The target is a bacterial metal-sensitive transcriptional regulator.

Target sequence: MNRGATAARDGFGPGAHAAGVDPGIKAANLKHLKRIEGQVRGIAAMIEEDRYCADIIQQCAAVQESLRSVAKNLYRNHLQHCAVRSMHDPGPERDRMIEELLELSNRLTR

Starting binder sequence: SSAAASRRRSASLLIRLLPIIVRFLDNDDHDEDVFASIFADMREVIAELEENEGEDSPATEGARQLYEIYQREAEALLAQ

Here is the predicted structure of the unmutated complex.
């Protein structure tokens, strides 16, 4: 989400818009996070009110699923960007690509 | 030159994995037949990598590890 994304964000080619800067994906992720903020505030209110713990735990599970959805969307976007970049770049770091895919896949799954 | 051509083919084969993984992520219904189709496609890519670079190459081994990761995830999702 930092300096590497800056080069991809320059928009000097059509696919360069996809990673981290795509306005549609960015807006969707921010909207999702805004909803998650509300859910977390709701959990705090339920605790303050001494609500039934099973109801609170269910809400916690909903927040966890929402966060997983955001992470999945970020990874999906990264894969699409990676595919476009690989088609335009000869790919002299093939082994680096496979290592990155393994790392991200492991983090996303579980 | 022959080694360079082999590396380009392996890179092309590995790139084919990317849309397959996207299909996995898009299977929100956790449809078992869709998962089966995804894994069949991954096995095809792995088989072509094995033919191109052999069973012990980093590319082939990496693709097998990806297959195992997503196979375990599909099993977990189907068990829910």
């Amino acid at each position: 989400m930092n300096r590497g994304a800056t080069a991809a964000r320059d928009g000097f080619g059509p696919g360069a818009h996809a990673a981290g800067v795509d306005p549609g994906i960015k807006a969707a992720n921010l909207k999702h996070l805004k909803r998650i903020e509300g859910q977390v505030r709701g959990i705090a209110a339920m605790i303050e009110e001494d609500r039934y713990c099973a109801d609170i735990i269910q809400q916690c599970a909903a927040v966890q699923e929402s966060l997983r959805s955001v992470a999945k969307n970020l990874y999906r976007n990264h894969l699409q960007h990676c595919a476009v970049r690989s088609m335009h770049d000869p790919g002299p770091e093939r082994d680096r690509m496979i290592e990155e895919l393994l790392e991200l896949s492991n983090r996303l799954t579980r | 030159s022959s080694a360079a051509a082999s590396r380009r083919r392996s890179a092309s084969l590995l790139i084919r994995l990317l849309p397959i993984i996207v299909r996995f992520l898009d299977n929100d219904d956790h449809d078992e037949d869709v998962f089966a189709s995804i894994f069949a496609d991954m096995r095809e890519v792995i088989a072509e990598l094995e033919e191109n670079e052999g069973e012990d190459s980093p590319a082939t081994e990496g693709a097998r590890q990806l297959y195992e990761i997503y196979q375990r995830e599909a099993e977990a999702l189907l068990a829910q």

All structures and binding effects described here are computed predictions rather than measurements.

## Mutant 1

The starting binder receives three mutations: L to H at position 18, L to A at position 66 and I to F at position 69. Together they are predicted to impair binding severely. In the parent sequence, L18 on helix 1 meets target C82, A83 and L101, while on helix 3, L66 contacts target I98, L101 and L102, and I69 contacts target S105 and N106. The mutant cannot be placed reliably, plausibly because a polar ring and a small alanine replace leucines on a hydrophobic surface.

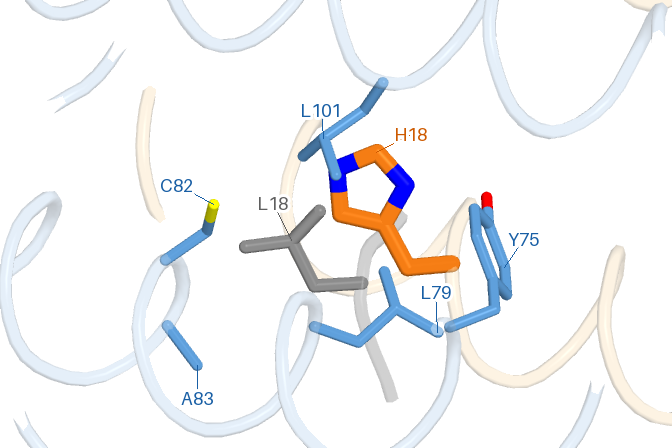
L to H at position 18, with the old side chain gray, the new one orange and target residues, including C82, A83 and L101, blue. Dashes in these pictures mark polar contacts in a single prediction; the description keeps to bonds found in a majority of the models.

## Mutant 2

The combination of I to L at position 21 and Q to R at position 65 is favored by the calculation and becomes the parent sequence. Either side chain at position 21 rests against target L79. Binder R65 keeps the contact with target L102 and adds a salt bridge to E99, while helix 1 exchanges several contacts for new ones with target M87 and P90. The charge pair is a likely contributor, although neither mutation is tested alone.

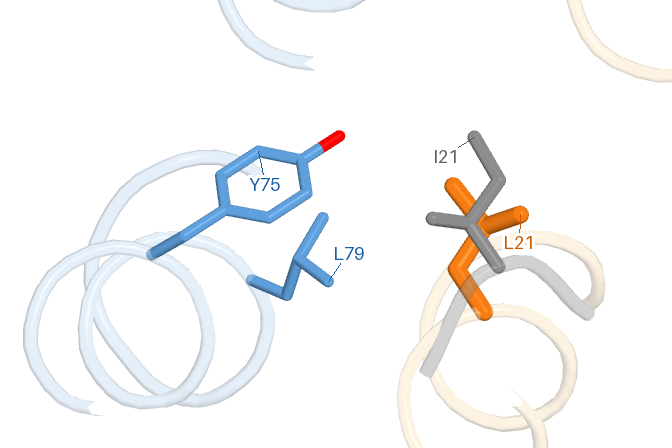
I to L at position 21, beside target Y75 and L79.

## Mutant 3

With L to D at position 25, G to F at position 62 and L to D at position 66, the modelled interface deteriorates sharply. The parent's L25 lies against target K72, Y75 and R76, its L66 meets target L101 and L102, and its G62 grazes target I98 and L102. No dependable binding mode emerges. Burying a carboxylate among leucines is probably costly, and phenylalanine may not fit where glycine sat.

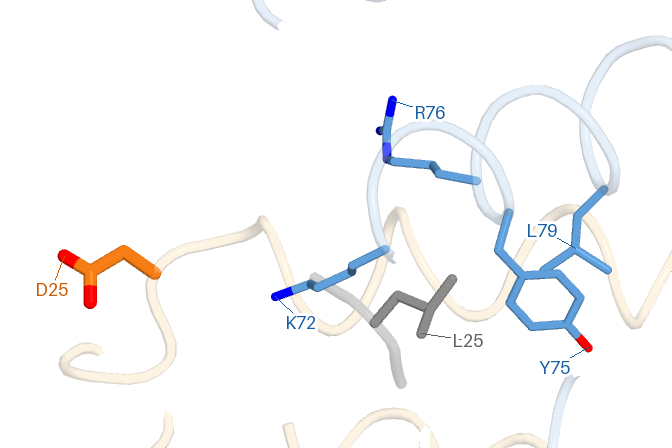
L to D at position 25, superimposed on the parent's pose near target K72, Y75 and R76.

## Mutant 4

A mutant carrying L to R at position 25 and Y to E at position 70 is expected to be a much weaker binder. In the parent sequence, Y70 on helix 3 hydrogen-bonds to target Y75 and S105, and binder L25 touches the same target tyrosine. The mutant's placement is uncertain, so a poor match between charged side chains and this aromatic patch remains an inference.

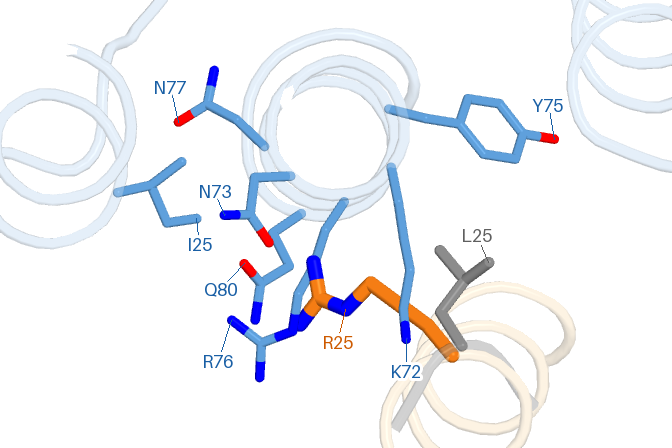
L to R at position 25, overlaid on the parent's pose with target K72, Y75 and R76.

## Mutant 5

Changing S to N at position 10 and L to I at position 66 is strongly disfavored by the calculation. Binder position 10, on helix 1, loses a marginal contact with target R94, whereas binder I66 still reaches target L101 and L102. Elsewhere, helix 1 trades contacts with target M87, H88 and P90 for others. The branching of isoleucine near the backbone may disturb packing, but the contacts do not explain so large an effect.

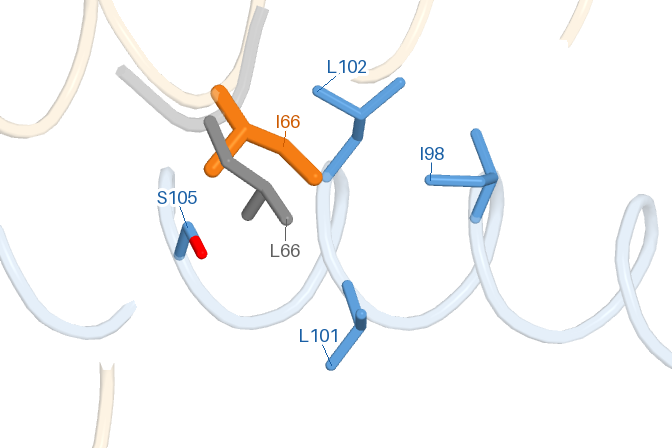
L to I at position 66, facing target I98, L101, L102 and S105.

## Mutant 6

The mutations R to A at position 7, I to V at position 38 and Y to W at position 70 are predicted to improve binding, and all are carried forward. Binder W70 keeps the hydrogen bond to target S105, replaces the one to Y75 with packing, and extends to T109. Binder A7 still touches target P90, and position 38 on helix 2 stays out of contact. The broader indole ring offers the most direct explanation, though its effect is not isolated.

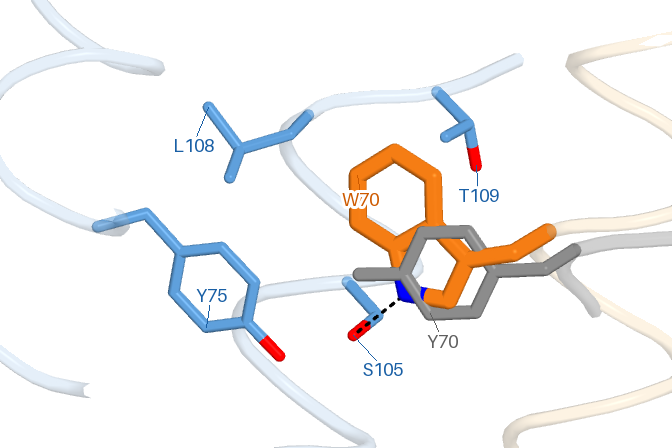
Y to W at position 70, among target Y75, S105, L108 and T109.

## Mutant 7

Introducing A to R at position 11, L to H at position 25 and R to E at position 72 is predicted to impair binding. The binder shifts on the target, with position 11 moving from target H88 to R94. Position 25 leaves its packing against target K72 and R76 for Y75, S105 and L108, forming a hydrogen bond to S105 and a backbone one to K72. These gains apparently fail to offset lost helix 1 contacts with target M87 and P90.

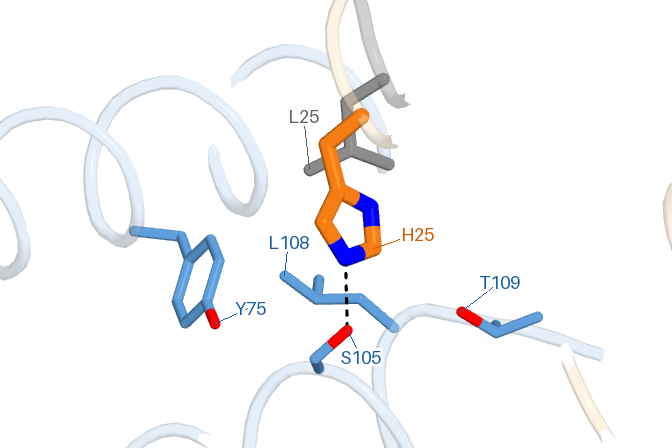
L to H at position 25 near target Y75, S105 and L108, with the parent overlaid on the new pose.

## Mutant 8

The set of E to Q at position 53, A to V at position 59 and G to Q at position 62 is heavily disfavored by the calculation. The parent's E53, on helix 2, forms a salt bridge with target R94, and its small A59 and G62 skim target I98. The mutant yields no reliable complex. Glutamine cannot supply the negative charge, and larger residues on helix 3 may crowd the target.

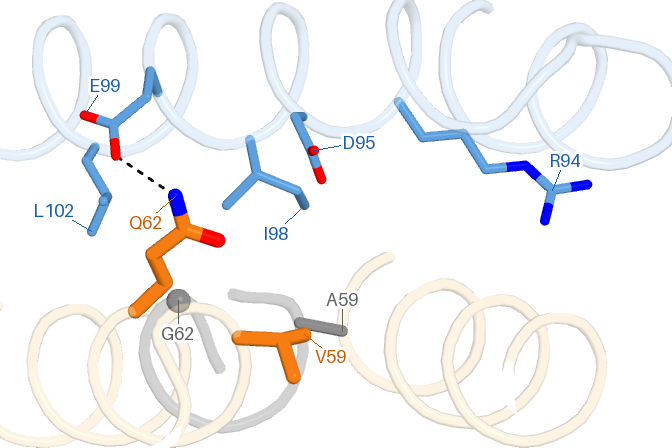
G to Q at position 62 and A to V at position 59, opposite target R94, I98 and L102.

## Mutant 9

Pairing L to P at position 21 with E to N at position 73 is expected to give a far weaker binder. In the parent sequence, L21 contacts target L79, and E73 on helix 3 contacts target T109. No trustworthy arrangement is found for the mutant. Proline lacks a backbone amide hydrogen and may distort helix 1, particularly with binder P19 nearby, but the asparagine could also contribute.

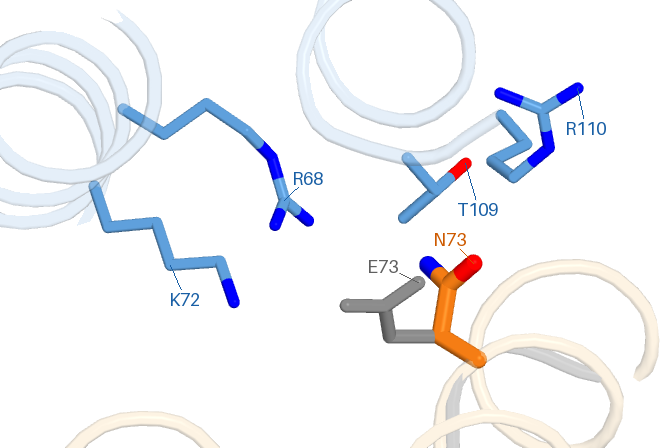
E to N at position 73, superimposed on the parent's pose near target K72, T109 and R110.

## Mutant 10

The single mutation L to F at position 17 is predicted to impair binding greatly. Neither side chain at this helix 1 site makes a persistent target contact, yet binder A11 loses target H88 and binder L14 loses target M87. The larger ring may alter the binder's internal packing, although the contacts leave the size of the penalty unexplained.

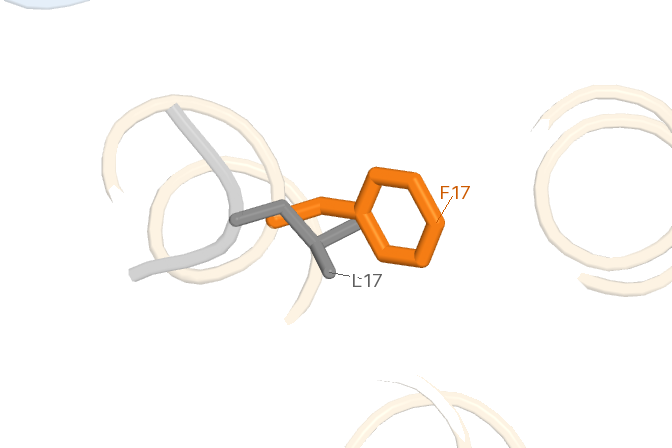
L to F at position 17, with no target residue near enough to show.

## Mutant 11

With P to G at position 19, the modelled interface improves, and this mutant becomes the parent sequence. Neither residue engages the target. The only contact changes are losses, between binder I15 and target M87 and between binder L66 and target L101, and these do not account for the gain. Removing proline may relieve strain in helix 1, even though glycine is itself a poor helix former.

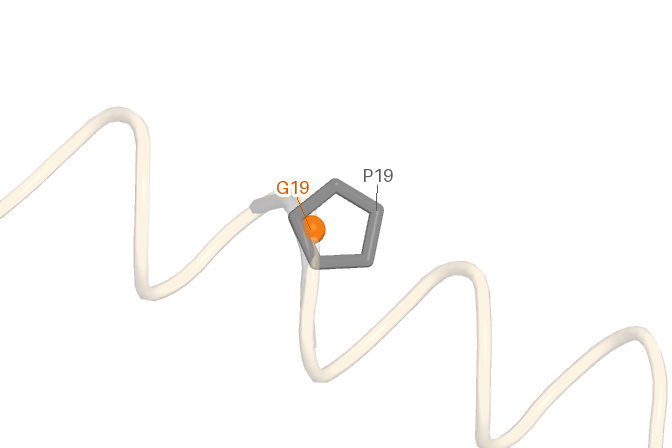
P to G at position 19, with no target residue within drawing range.

## Mutant 12

The calculation strongly disfavors L to F at position 21 combined with D to L at position 26.

Despite its size, binder F21 only brushes target L79, against which leucine packed. Binder L26 still touches target R76 but cannot reproduce the aspartate's salt bridge, and binder L25 loses its packing on target K72. Added hydrophobic bulk seems a poor substitute here for matched shape and charge.

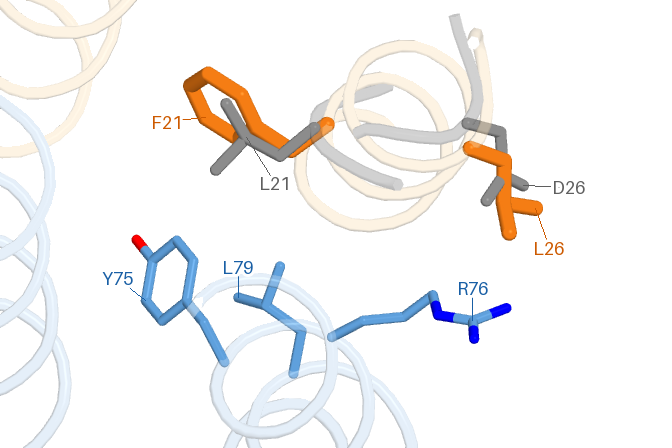
D to L at position 26 and L to F at position 21, beside target Y75, R76 and L79.

## Mutant 13

After I to P at position 15, E to K at position 53 and L to V at position 66, the modelled interface deteriorates markedly. The binder settles differently: position 15 leaves target V84, position 53 pairs with target D95 instead of R94, and position 66 adds target S105 and N106 to L102. Helix 1 also loses contacts with target M87, H88 and P90. Both the helical proline and the charge reversal could drive this displacement.

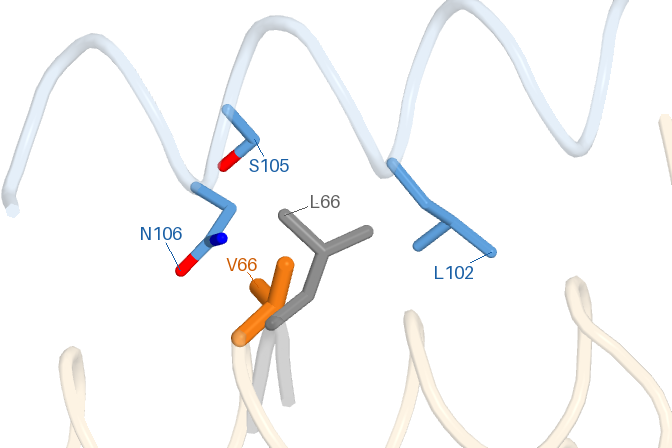
L to V at position 66 near target L102, S105 and N106, with the parent superimposed on the new pose.

## Mutant 14

On its own, R to E at position 72 leaves predicted binding essentially unchanged, and the parent sequence is retained. The arginine, on helix 3, makes only glancing contact with target N106, and the glutamate has no lasting partner. This tolerance suggests that the penalty in mutant 7 arises mainly from its other mutations.

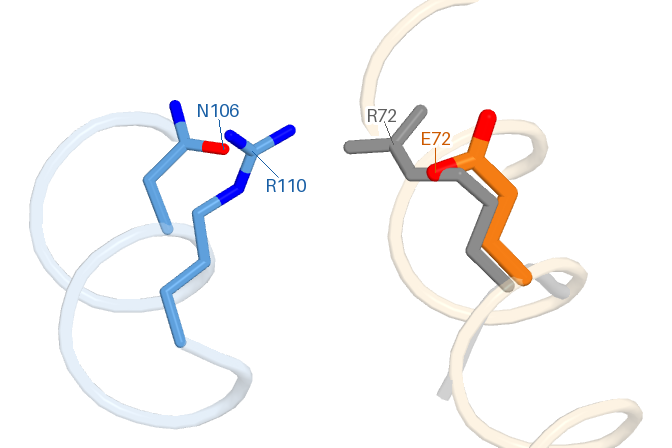
R to E at position 72, near target N106 and R110.

## Mutant 15

Combining L to I at position 21, R to Q at position 65 and W to F at position 70 is expected to produce a much weaker binder. Binder I21 still meets target L79, but binder Q65 lacks the salt bridge to target E99. Binder F70 stays against target Y75 and S105, yet it has no side-chain donor for the S105 hydrogen bond and falls short of L108 and T109. Losses at both helix 3 sites probably contribute.

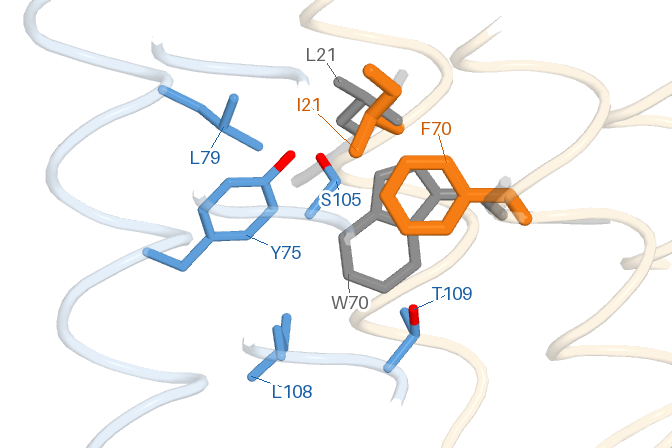
W to F at position 70 and L to I at position 21, with target Y75, L79, S105, L108 and T109.

## Mutant 16

The mutation A to I at position 7 is disfavored by the calculation. Both residues touch P90 in a target loop. Farther along helix 1, contacts with target V84 and Q80 give way to ones with M87 and C82, suggesting that the branched side chain nudges the helix into a less suitable position.

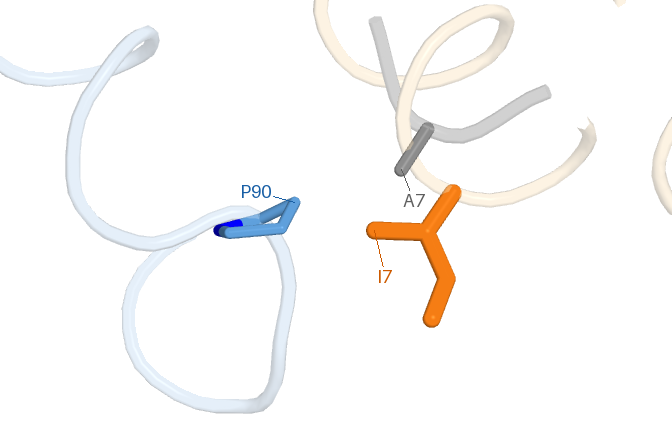
A to I at position 7, next to target P90.

## Mutant 17

Together, A to Q at position 59 and R to A at position 65 are predicted to impair binding. Binder Q59 gains a hydrogen bond to target D95, while binder A65 keeps target L102 but gives up the salt bridge to E99. Helix 1 contacts with target M87, H88 and P90 are also lost, and the new hydrogen bond appears insufficient to compensate.

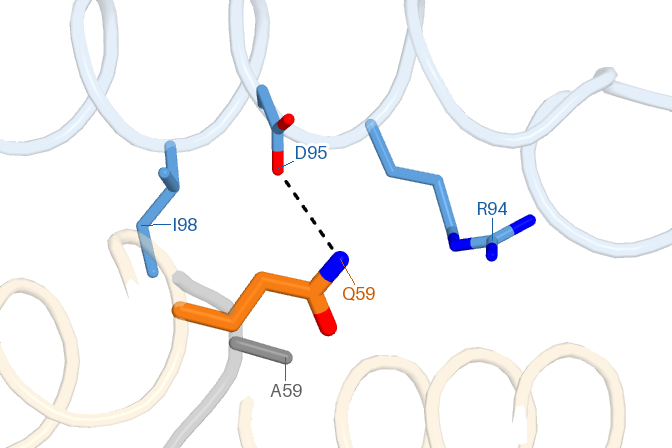
A to Q at position 59, near target R94, D95 and I98.

## Final design and target preferences

Mutant 11 is the best design overall and is expected to be a far stronger binder than the starting sequence. It carries A7, G19, L21, V38, R65 and W70.

Final binder sequence: SSAAASARRSASLLIRLLGILVRFLDNDDHDEDVFASVFADMREVIAELEENEGEDSPATEGARRLYEIWQREAEALLAQ

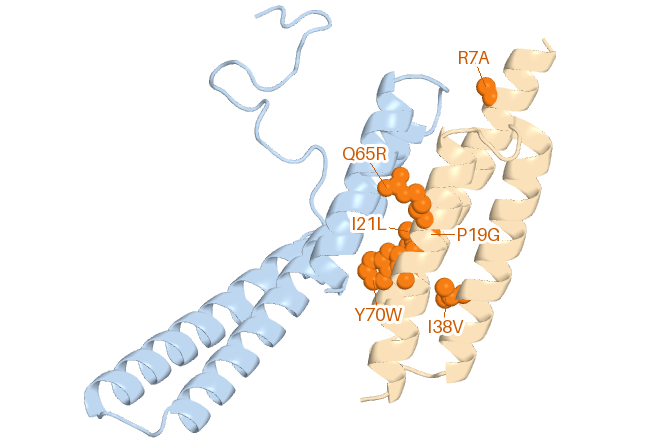
The final complex, with the target pale blue, the binder pale orange and side chains that differ from the start as orange spheres.

The predictions favor a hydrophobic face built from binder helices 1 and 3. On helix 1, aliphatic L14, I15, L18, L21, V22 and L25 cover the target helix from K72 to M87, while small A7 and A11 meet the target loop at P90 and H88. On helix 3, L66 meets target L102, and I69 meets target S105, N106 and T109. Binder position 70 appears best served by a large aromatic that can also hydrogen-bond to target S105. Complementary charges border this face, pairing binder D26, E53, R65 and E73 with target R76, R94, E99 and K72, respectively.

The calculations disfavor mutants that replace interface leucines with polar or charged residues, remove the salt bridges at binder positions 26, 53 or 65, or put proline in helix 1. Every mutant replacing binder L66 fares poorly, as do isoleucine at position 7 and phenylalanine at position 17. Because most mutations occur in groups, only the effects at binder positions 7, 17, 19 and 72 are individually resolved.